# Mutating a nanobody against an integrase DNA-binding domain

An arginine on one strand of the target met the starting nanobody in several ways at once: it paired with an aspartate, hydrogen-bonded to the CDR3 backbone and lay close to another positive charge. The target was an integrase DNA-binding domain-containing protein from uncultured Oscillibacter sp.

Target sequence: MPDKRKDSKGRTLRNDETQQPDGRYKFRYTYENGERRTVYSWKLVATDKLKDGQRGQESLREKEKRILKDLDGHIKTKRGESYS

Starting nanobody: QVQLQESGGGLVQPGGSLRLSCAASGFTVSDNHMRWYRQAPGEEREFVAFIRKGSGRTNYADSVKGRFTISRDNGKNTLYLQMNSLKPEDTAVYFCVAQLGPDRDSWGQGTQVTVSS

Co-folded model of the target and the binder:
């Protein structure tokens, strides 16, 4: 088992984060009925730059913050729904 | 070592009530997403109730909503399922389930609930 999980830039990933072979970051979380769901982003943090042709999206960690806030019941929003 | 031990199952008449307990060791119940599942003979396991780590927000299968209540007691490190207005279709083995990681669950051995008309 690797003791330190790092992205392609050497940054430490959180327990629920992985970087895919194509470079996208993945966050896996538990939705309201215990159902596991997944979101992706080309960016780990807001200051990451996108390559040409990649669509501008929130970073993974911005998505994580909003998703976890909504699921903890502070503010119910449509953003807590699956991003299909 | 992670352990989940269910108790409180038994035979009950329709309309009756039972409270299931799931004593946990090797992890803290409130730090983990917890669920109840059930399985009737010859059927697939069915989601019953969920309680979210931390906040304790809950969710239920439609078939039990309004009748069942999931809760936890952090002092006793125990998960509960209060089952009211029981129906024969609630007859099943009930399992306590802990989500210990992104793709890792730990299951108890189950406790039998029988609702006999």
């Amino acid at each position: 088992m690797p003791d330190k999980r790092k992205d392609s830039k050497g940054r430490t990933l959180r327990n629920d984060e992985t970087q895919q072979p194509d470079g996208r970051y993945k966050f896996r979380y538990t939705y309201e009925n215990g159902e596991r769901r997944t979101v992706y982003s080309w960016k780990l943090v807001a200051t990451d730059k996108l390559k040409d042709g990649q669509r501008g999206q929130e970073s993974l960690r911005e998505k994580e913050k909003r998703i976890l806030k909504d699921l903890d019941g502070h503010i119910k929003t449509k953003r807590g729904e699956s991003y299909s | 070592q992670v352990q989940l031990q269910e108790s409180g199952g038994g035979l009950v008449q329709p309309g009756g009530s039972l409270r299931l307990s799931c004593a946990a060791s090797g992890f803290t119940v409130s730090d983990n997403h917890m669920r109840w599942y059930r399985q009737a003979p010859g059927e697939e396991r069915e989601f019953v109730a969920f309680i979210r780590k931390g906040s304790g927000r809950t969710n239920y299968a439609d078939s039990v909503k309004g009748r069942f209540t999931i809760s936890r007691d952090n002092g006793k490190n125990t998960l509960y399922l209060q089952m009211n207005s029981l129906k024969p279709e609630d007859t099943a083995v009930y399992f306590c389930v802990a989500q210990l990681g992104p793709d890792r669950d730990s299951w108890g051995q189950g406790t039998q609930v029988t609702v006999s008309s």

All structures and binding effects here were computed rather than measured. Numbering is sequential along each chain, not by an antibody scheme. Each mutant was compared with the template, the best design up to that point.

## R52N+D103V

The model said R52N+D103V left the interface about as strong, so the template stayed. In CDR2, Asn52 lost the arginine's hydrogen bonds to the backbone of target Thr30 and Tyr31. In CDR3, Val103 gave up a salt bridge to target Arg28 but nestled against Arg28, Tyr29 and Arg36. The pose shifted, and new hydrogen bonds elsewhere may have compensated.

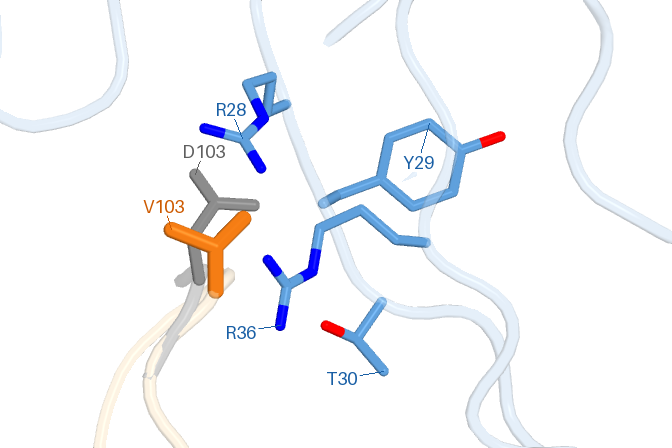
D103V, with the old side chain gray, the new one orange, and target Arg28, Tyr29, Thr30 and Arg36 blue. These views use one predicted model apiece and draw its polar contacts as dashes; a bond that most other predictions lack is treated as absent in the text.

## H33Y+P102G

The predicted interaction of H33Y+P102G lost strength against the template. His33 in CDR1 had rested on target Thr30, and Pro102 in CDR3 on target Asp16. No reliable pose emerged. Glycine may have loosened the loop, but the bulkier tyrosine could also have been responsible.

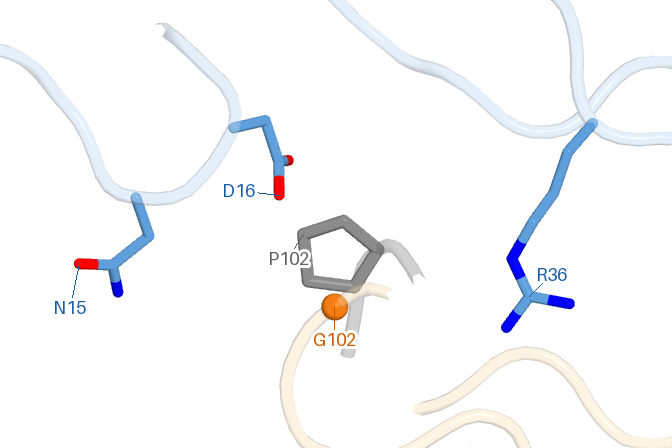
P102G overlaid on the template's pose, with target Asn15, Asp16 and Arg36.

## F50L+R52S+S55T

Per the model, F50L+R52S+S55T probably lowered affinity. Within CDR2, Phe50 had covered target Thr30 and Glu32 through Gly34, Arg52 had bonded to the target backbone, and Ser55 had grazed target Asp72. Shrinking two large side chains plausibly removed support, though the mutant could not be placed confidently.

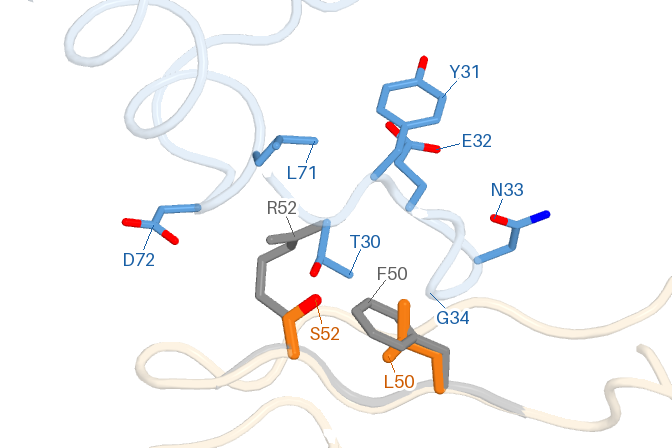
F50L+R52S overlaid on the template's pose, with target Thr30 through Gly34, Leu71 and Asp72.

## F50M+R52Y+K53Y

In the computation, F50M+R52Y+K53Y appeared neutral and was not kept. In CDR2, Met50 retained contact with target Thr30, Tyr52 leaned on target Leu68, and Tyr53 reached target Arg14 and Asp16 where lysine had had no steady partner. The pose was different, so these residues were not necessarily interchangeable in the original one.

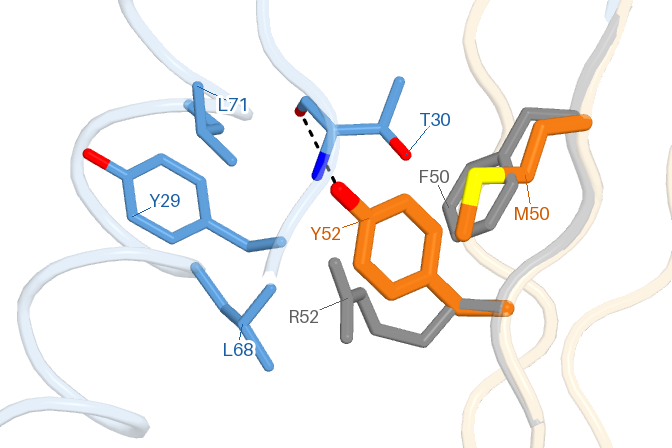
F50M+R52Y with target Tyr29, Thr30, Leu68 and Leu71.

## Q99E

Think of Q99E as a neutral mutation for predicted binding; it was not carried forward. Glu99 in CDR3 kept the hydrogen bond to target Thr30 and added a salt bridge to target Arg36. However, the pose shifted and binder Gly101 lost its backbone bond to that arginine, so gains and losses may have cancelled.

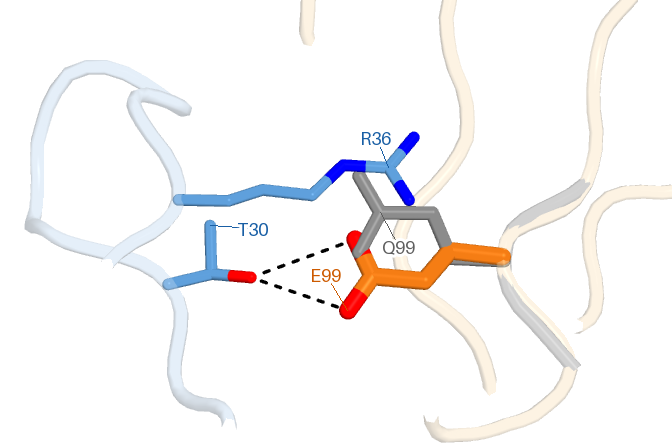
Q99E with target Thr30 and Arg36.

## R35W+N59D+D105E

The verdict on R35W+N59D+D105E was weaker predicted binding, with no trustworthy pose. Replacing Arg35 in CDR1 removed a like charge near target Arg36 but introduced a bulky ring. Binder Asn59 had touched target Glu32, which might repel an aspartate, and lengthening binder Asp105 might have disturbed its salt bridge to Arg36.

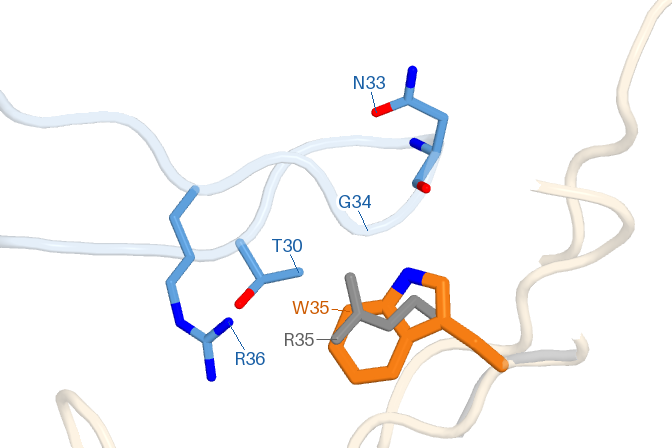
R35W overlaid on the template's pose, with target Thr30, Asn33, Gly34 and Arg36.

## R35K+D103S

The model said R35K+D103S weakened the interface, and the pose was uncertain. Binder Lys35 preserved the positive charge, while Ser103 could not form the salt bridge to target Arg28. The mutant carrying D103V had tolerated losing that bridge, so its loss alone was an incomplete explanation.

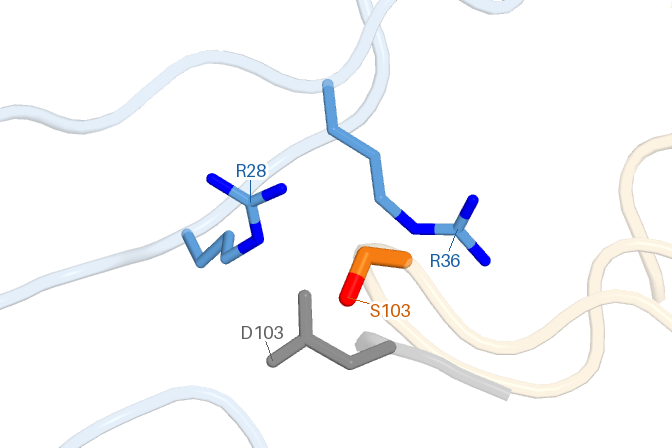
D103S overlaid on the template's pose, with target Arg28 and Arg36.

## H33Q+R57H+G101Y

The modelled interaction of H33Q+R57H+G101Y gained strength, and this mutant became the template. Tyr101 in CDR3 traded glycine's backbone bond to target Arg36 for packing against target Pro2 and Arg5, both reasonable partners for an aromatic ring. His57 in CDR2 lay against target Asp72, whereas arginine had bonded to the backbone of target Asp70 and Leu71. Binder Gln33 only brushed target Asp16. The pose shifted, bringing CDR1 to target Asn15, and no single mutation could be credited.

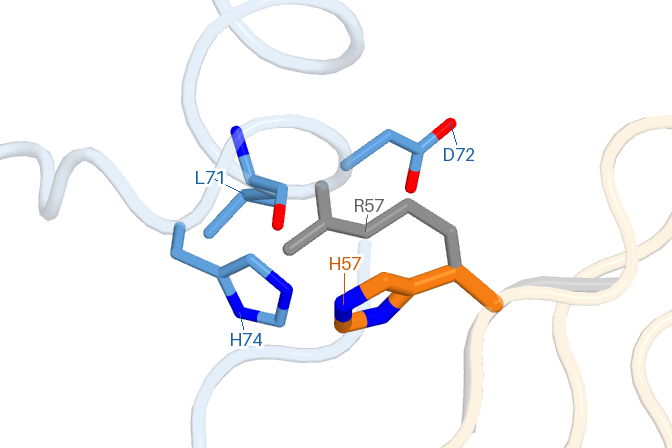
R57H with target Leu71, Asp72 and His74.

## D31E+N32Y

Per the model, D31E+N32Y probably boosted affinity, and both mutations were carried forward. In CDR1, Glu31 kept the backbone hydrogen bond to target Asn15. Tyr32 exchanged asparagine's hydrogen bond to Asn15 for packing against it and target Pro2, which binder Val2 now touched too. Covering that proline may have helped, although Tyr32 was never tested alone.

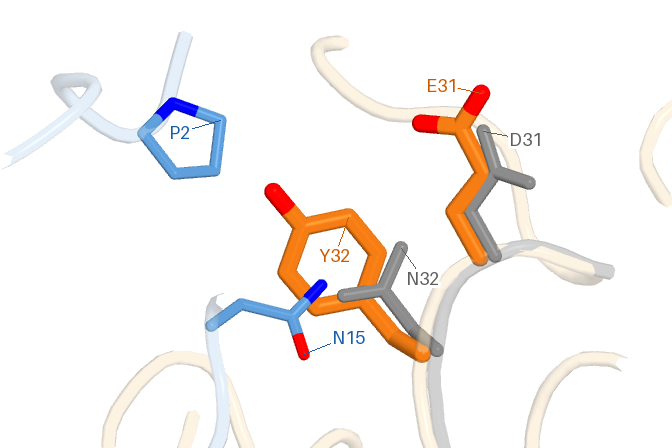
D31E+N32Y with target Pro2 and Asn15.

## H57M

H57M appeared neutral in the prediction, so His57 stayed. Methionine lost histidine's hydrogen bond to the backbone of target Leu71, remained against Asp72 and reached Ile75. That added hydrophobic contact perhaps offset both this loss and that of the bond from binder Ser55 to Asp72.

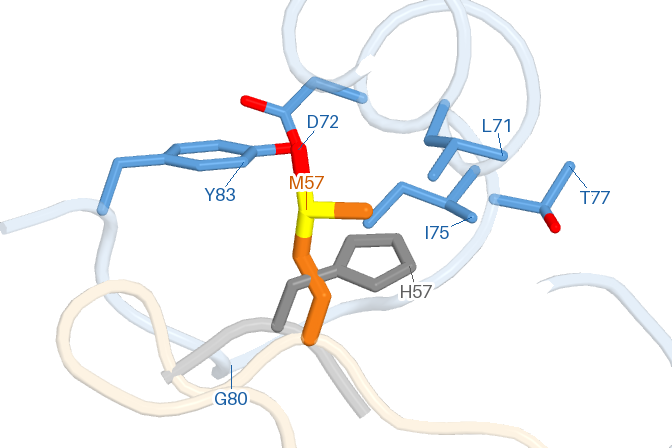
H57M with nearby target residues, including Leu71, Asp72 and Ile75.

## H57R+P102G

H57R+P102G amounted to a downgrade in predicted binding. Binder Arg57 gained a salt bridge to target Asp72. But Pro102 had fitted against target Asp16, Glu17, Thr18 and Arg28, with a backbone bond to Arg28, and glycine merely skimmed Thr18. Both mutants containing P102G fared worse, suggesting that proline's shape and rigidity mattered, though neither isolated it.

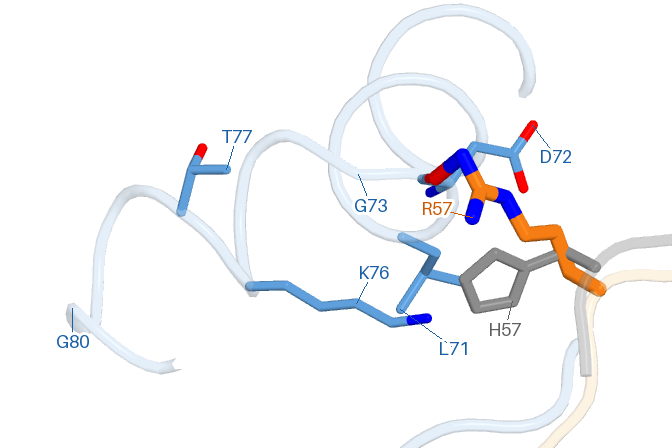
H57R with nearby target residues, including Leu71, Asp72 and Gly73.

## S55V+G56Y+Y101I

For S55V+G56Y+Y101I, the upshot was poorer predicted binding. In CDR2, Val55 lacked the hydroxyl for serine's bond to target Asp72, and Tyr56 found no steady partner. In CDR3, Ile101 still touched target Arg5 but lost Pro2 and the hydrogen bond to the Asp3 backbone. Either loop could have accounted for the decline.

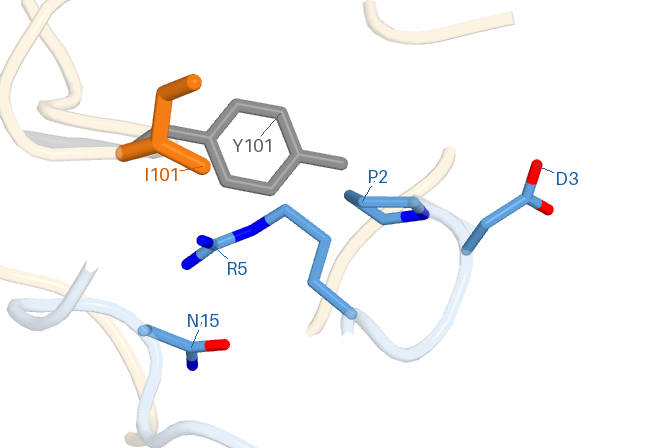
Y101I with target Pro2, Asp3, Arg5 and Asn15.

## Q33D

The model said Q33D greatly strengthened the interface, making this mutant the template. Gln33 in CDR1 had by then been hydrogen-bonded to target Thr30, yet aspartate scarcely touched it. Elsewhere, binder Asn59 exchanged a bond to the backbone of target Asn33 for bonds to those of Tyr31 and Gly34, and gained contact with Glu32. Aspartate might have balanced the binder's nearby positive charges, but the contacts did not explain so large a gain.

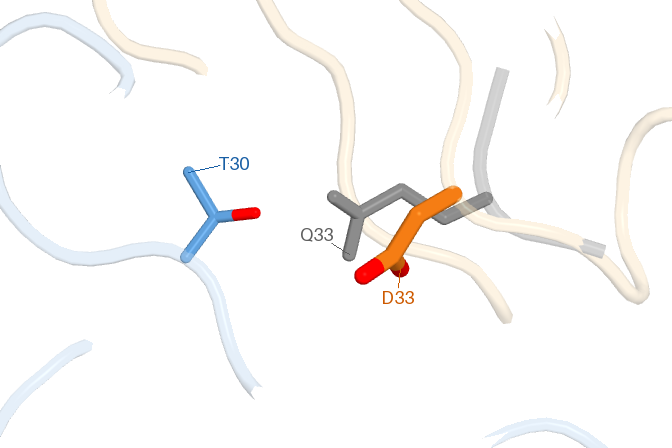
Q33D with target Thr30.

## F27L+F50E

The computed interaction of F27L+F50E lost a great deal of strength, leaving no dependable pose. Phe27 in CDR1 had lain against target Pro2, and Phe50 in CDR2 against target Thr30. Burying a glutamate in place of a ring is usually costly, though poorer cover for the proline may also have contributed.

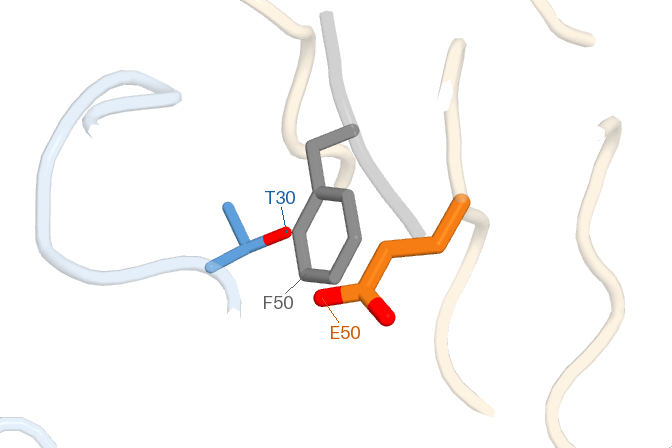
F50E with target Thr30.

## R52K

Per the model, R52K probably lowered affinity sharply. Binder Arg52 had hydrogen-bonded to the backbone of target Thr30, pressed against Leu68 and formed a salt bridge with Asp72. Lysine kept the charge but gave no convincing pose, suggesting that arginine's reach and branched head linked these partners. The earlier neutral mutants with asparagine or tyrosine here had carried other mutations and sat differently.

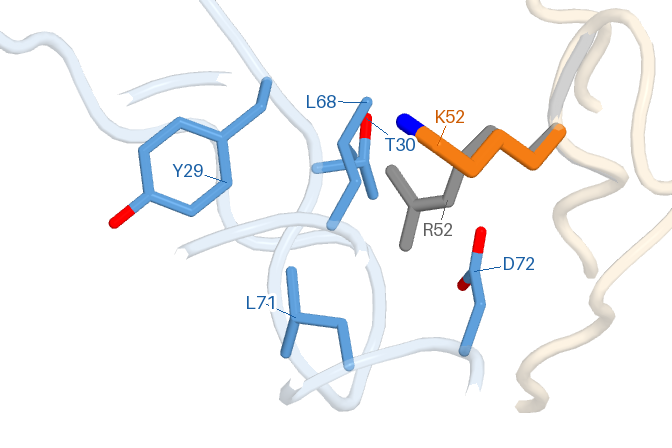
R52K overlaid on the template's pose, with target Tyr29, Thr30, Leu68, Leu71 and Asp72.

## G54Y+G56D+L100N

In the calculation, G54Y+G56D+L100N appeared to compromise binding severely, and the pose was unresolved. The two CDR2 glycines had made only glancing contact around target Lys78 and Arg79, as had CDR3 Leu100 near target Pro2 and Asn15. Such light contacts explained little; crowding or an altered loop shape was possible.

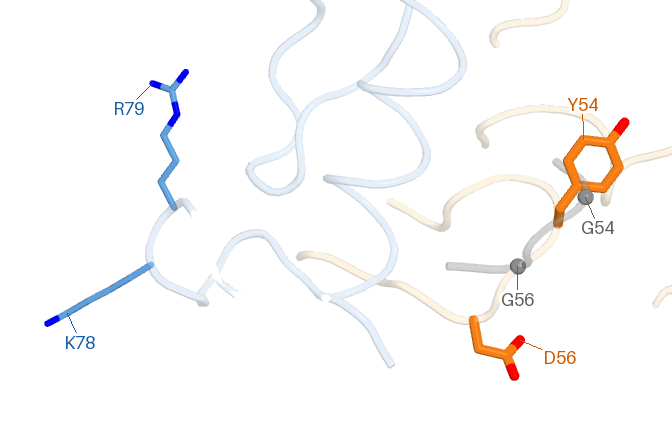
G54Y+G56D with target Lys78 and Arg79.

## T58A

T58A was best read as neutral for predicted binding, and the template stood. Thr58 in CDR2 had only grazed target Arg79, and alanine made no steady contact, so there was apparently little to lose.

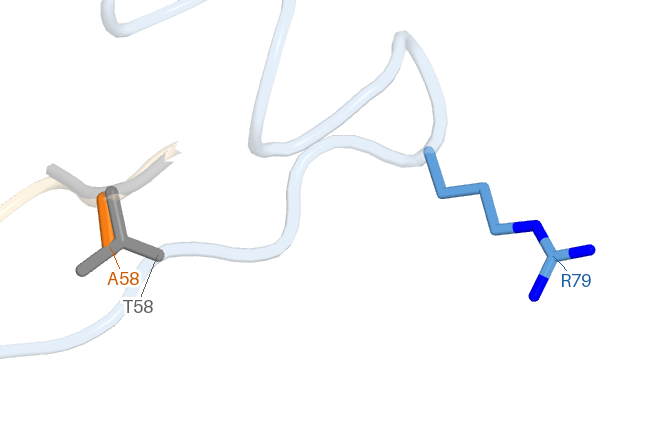
T58A with target Arg79.

## D31E+N32Y+H33D+R57H+G101Y

The best design was the template established by Q33D. It had a confidently modelled interface and was predicted to bind far better than the starting nanobody.

Final sequence: QVQLQESGGGLVQPGGSLRLSCAASGFTVSEYDMRWYRQAPGEEREFVAFIRKGSGHTNYADSVKGRFTISRDNGKNTLYLQMNSLKPEDTAVYFCVAQLYPDRDSWGQGTQVTVSS

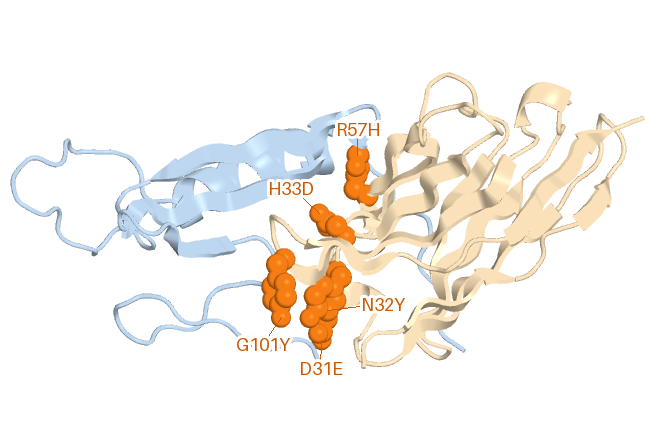
The final complex, with the target pale blue, the binder pale orange and side chains differing from the start as orange spheres.

## What this target wants from a binder

The clearest predicted preferences, each isolated by a single mutation, were aspartate over glutamine at binder position 33 and arginine over lysine at 52. Combined mutations suggested a preference for aromatic rings at 27, 32 and 101 around the target's N-terminus, phenylalanine at 50 against target Thr30, and proline at 102 against target Asp16 through Thr18 and Arg28. Position 57 accepted histidine or methionine, and 58 tolerated alanine.

The favored model also paired binder Asp103 with target Lys26 and Arg28, and binder Asp105 with target Arg36. Binder Ser55 bonded to target Asp72 and binder Asn59 to the target backbone, while framework Ser71 through Asn74, never mutated, held the target's C-terminal tail.

The predictions disfavored combinations that put glycine at 102, an acid at 50, or larger residues in place of the CDR2 glycines. They also cautioned against reasoning from charge alone: a new salt bridge did not guarantee a gain, and a swap that preserved charge caused a large predicted loss.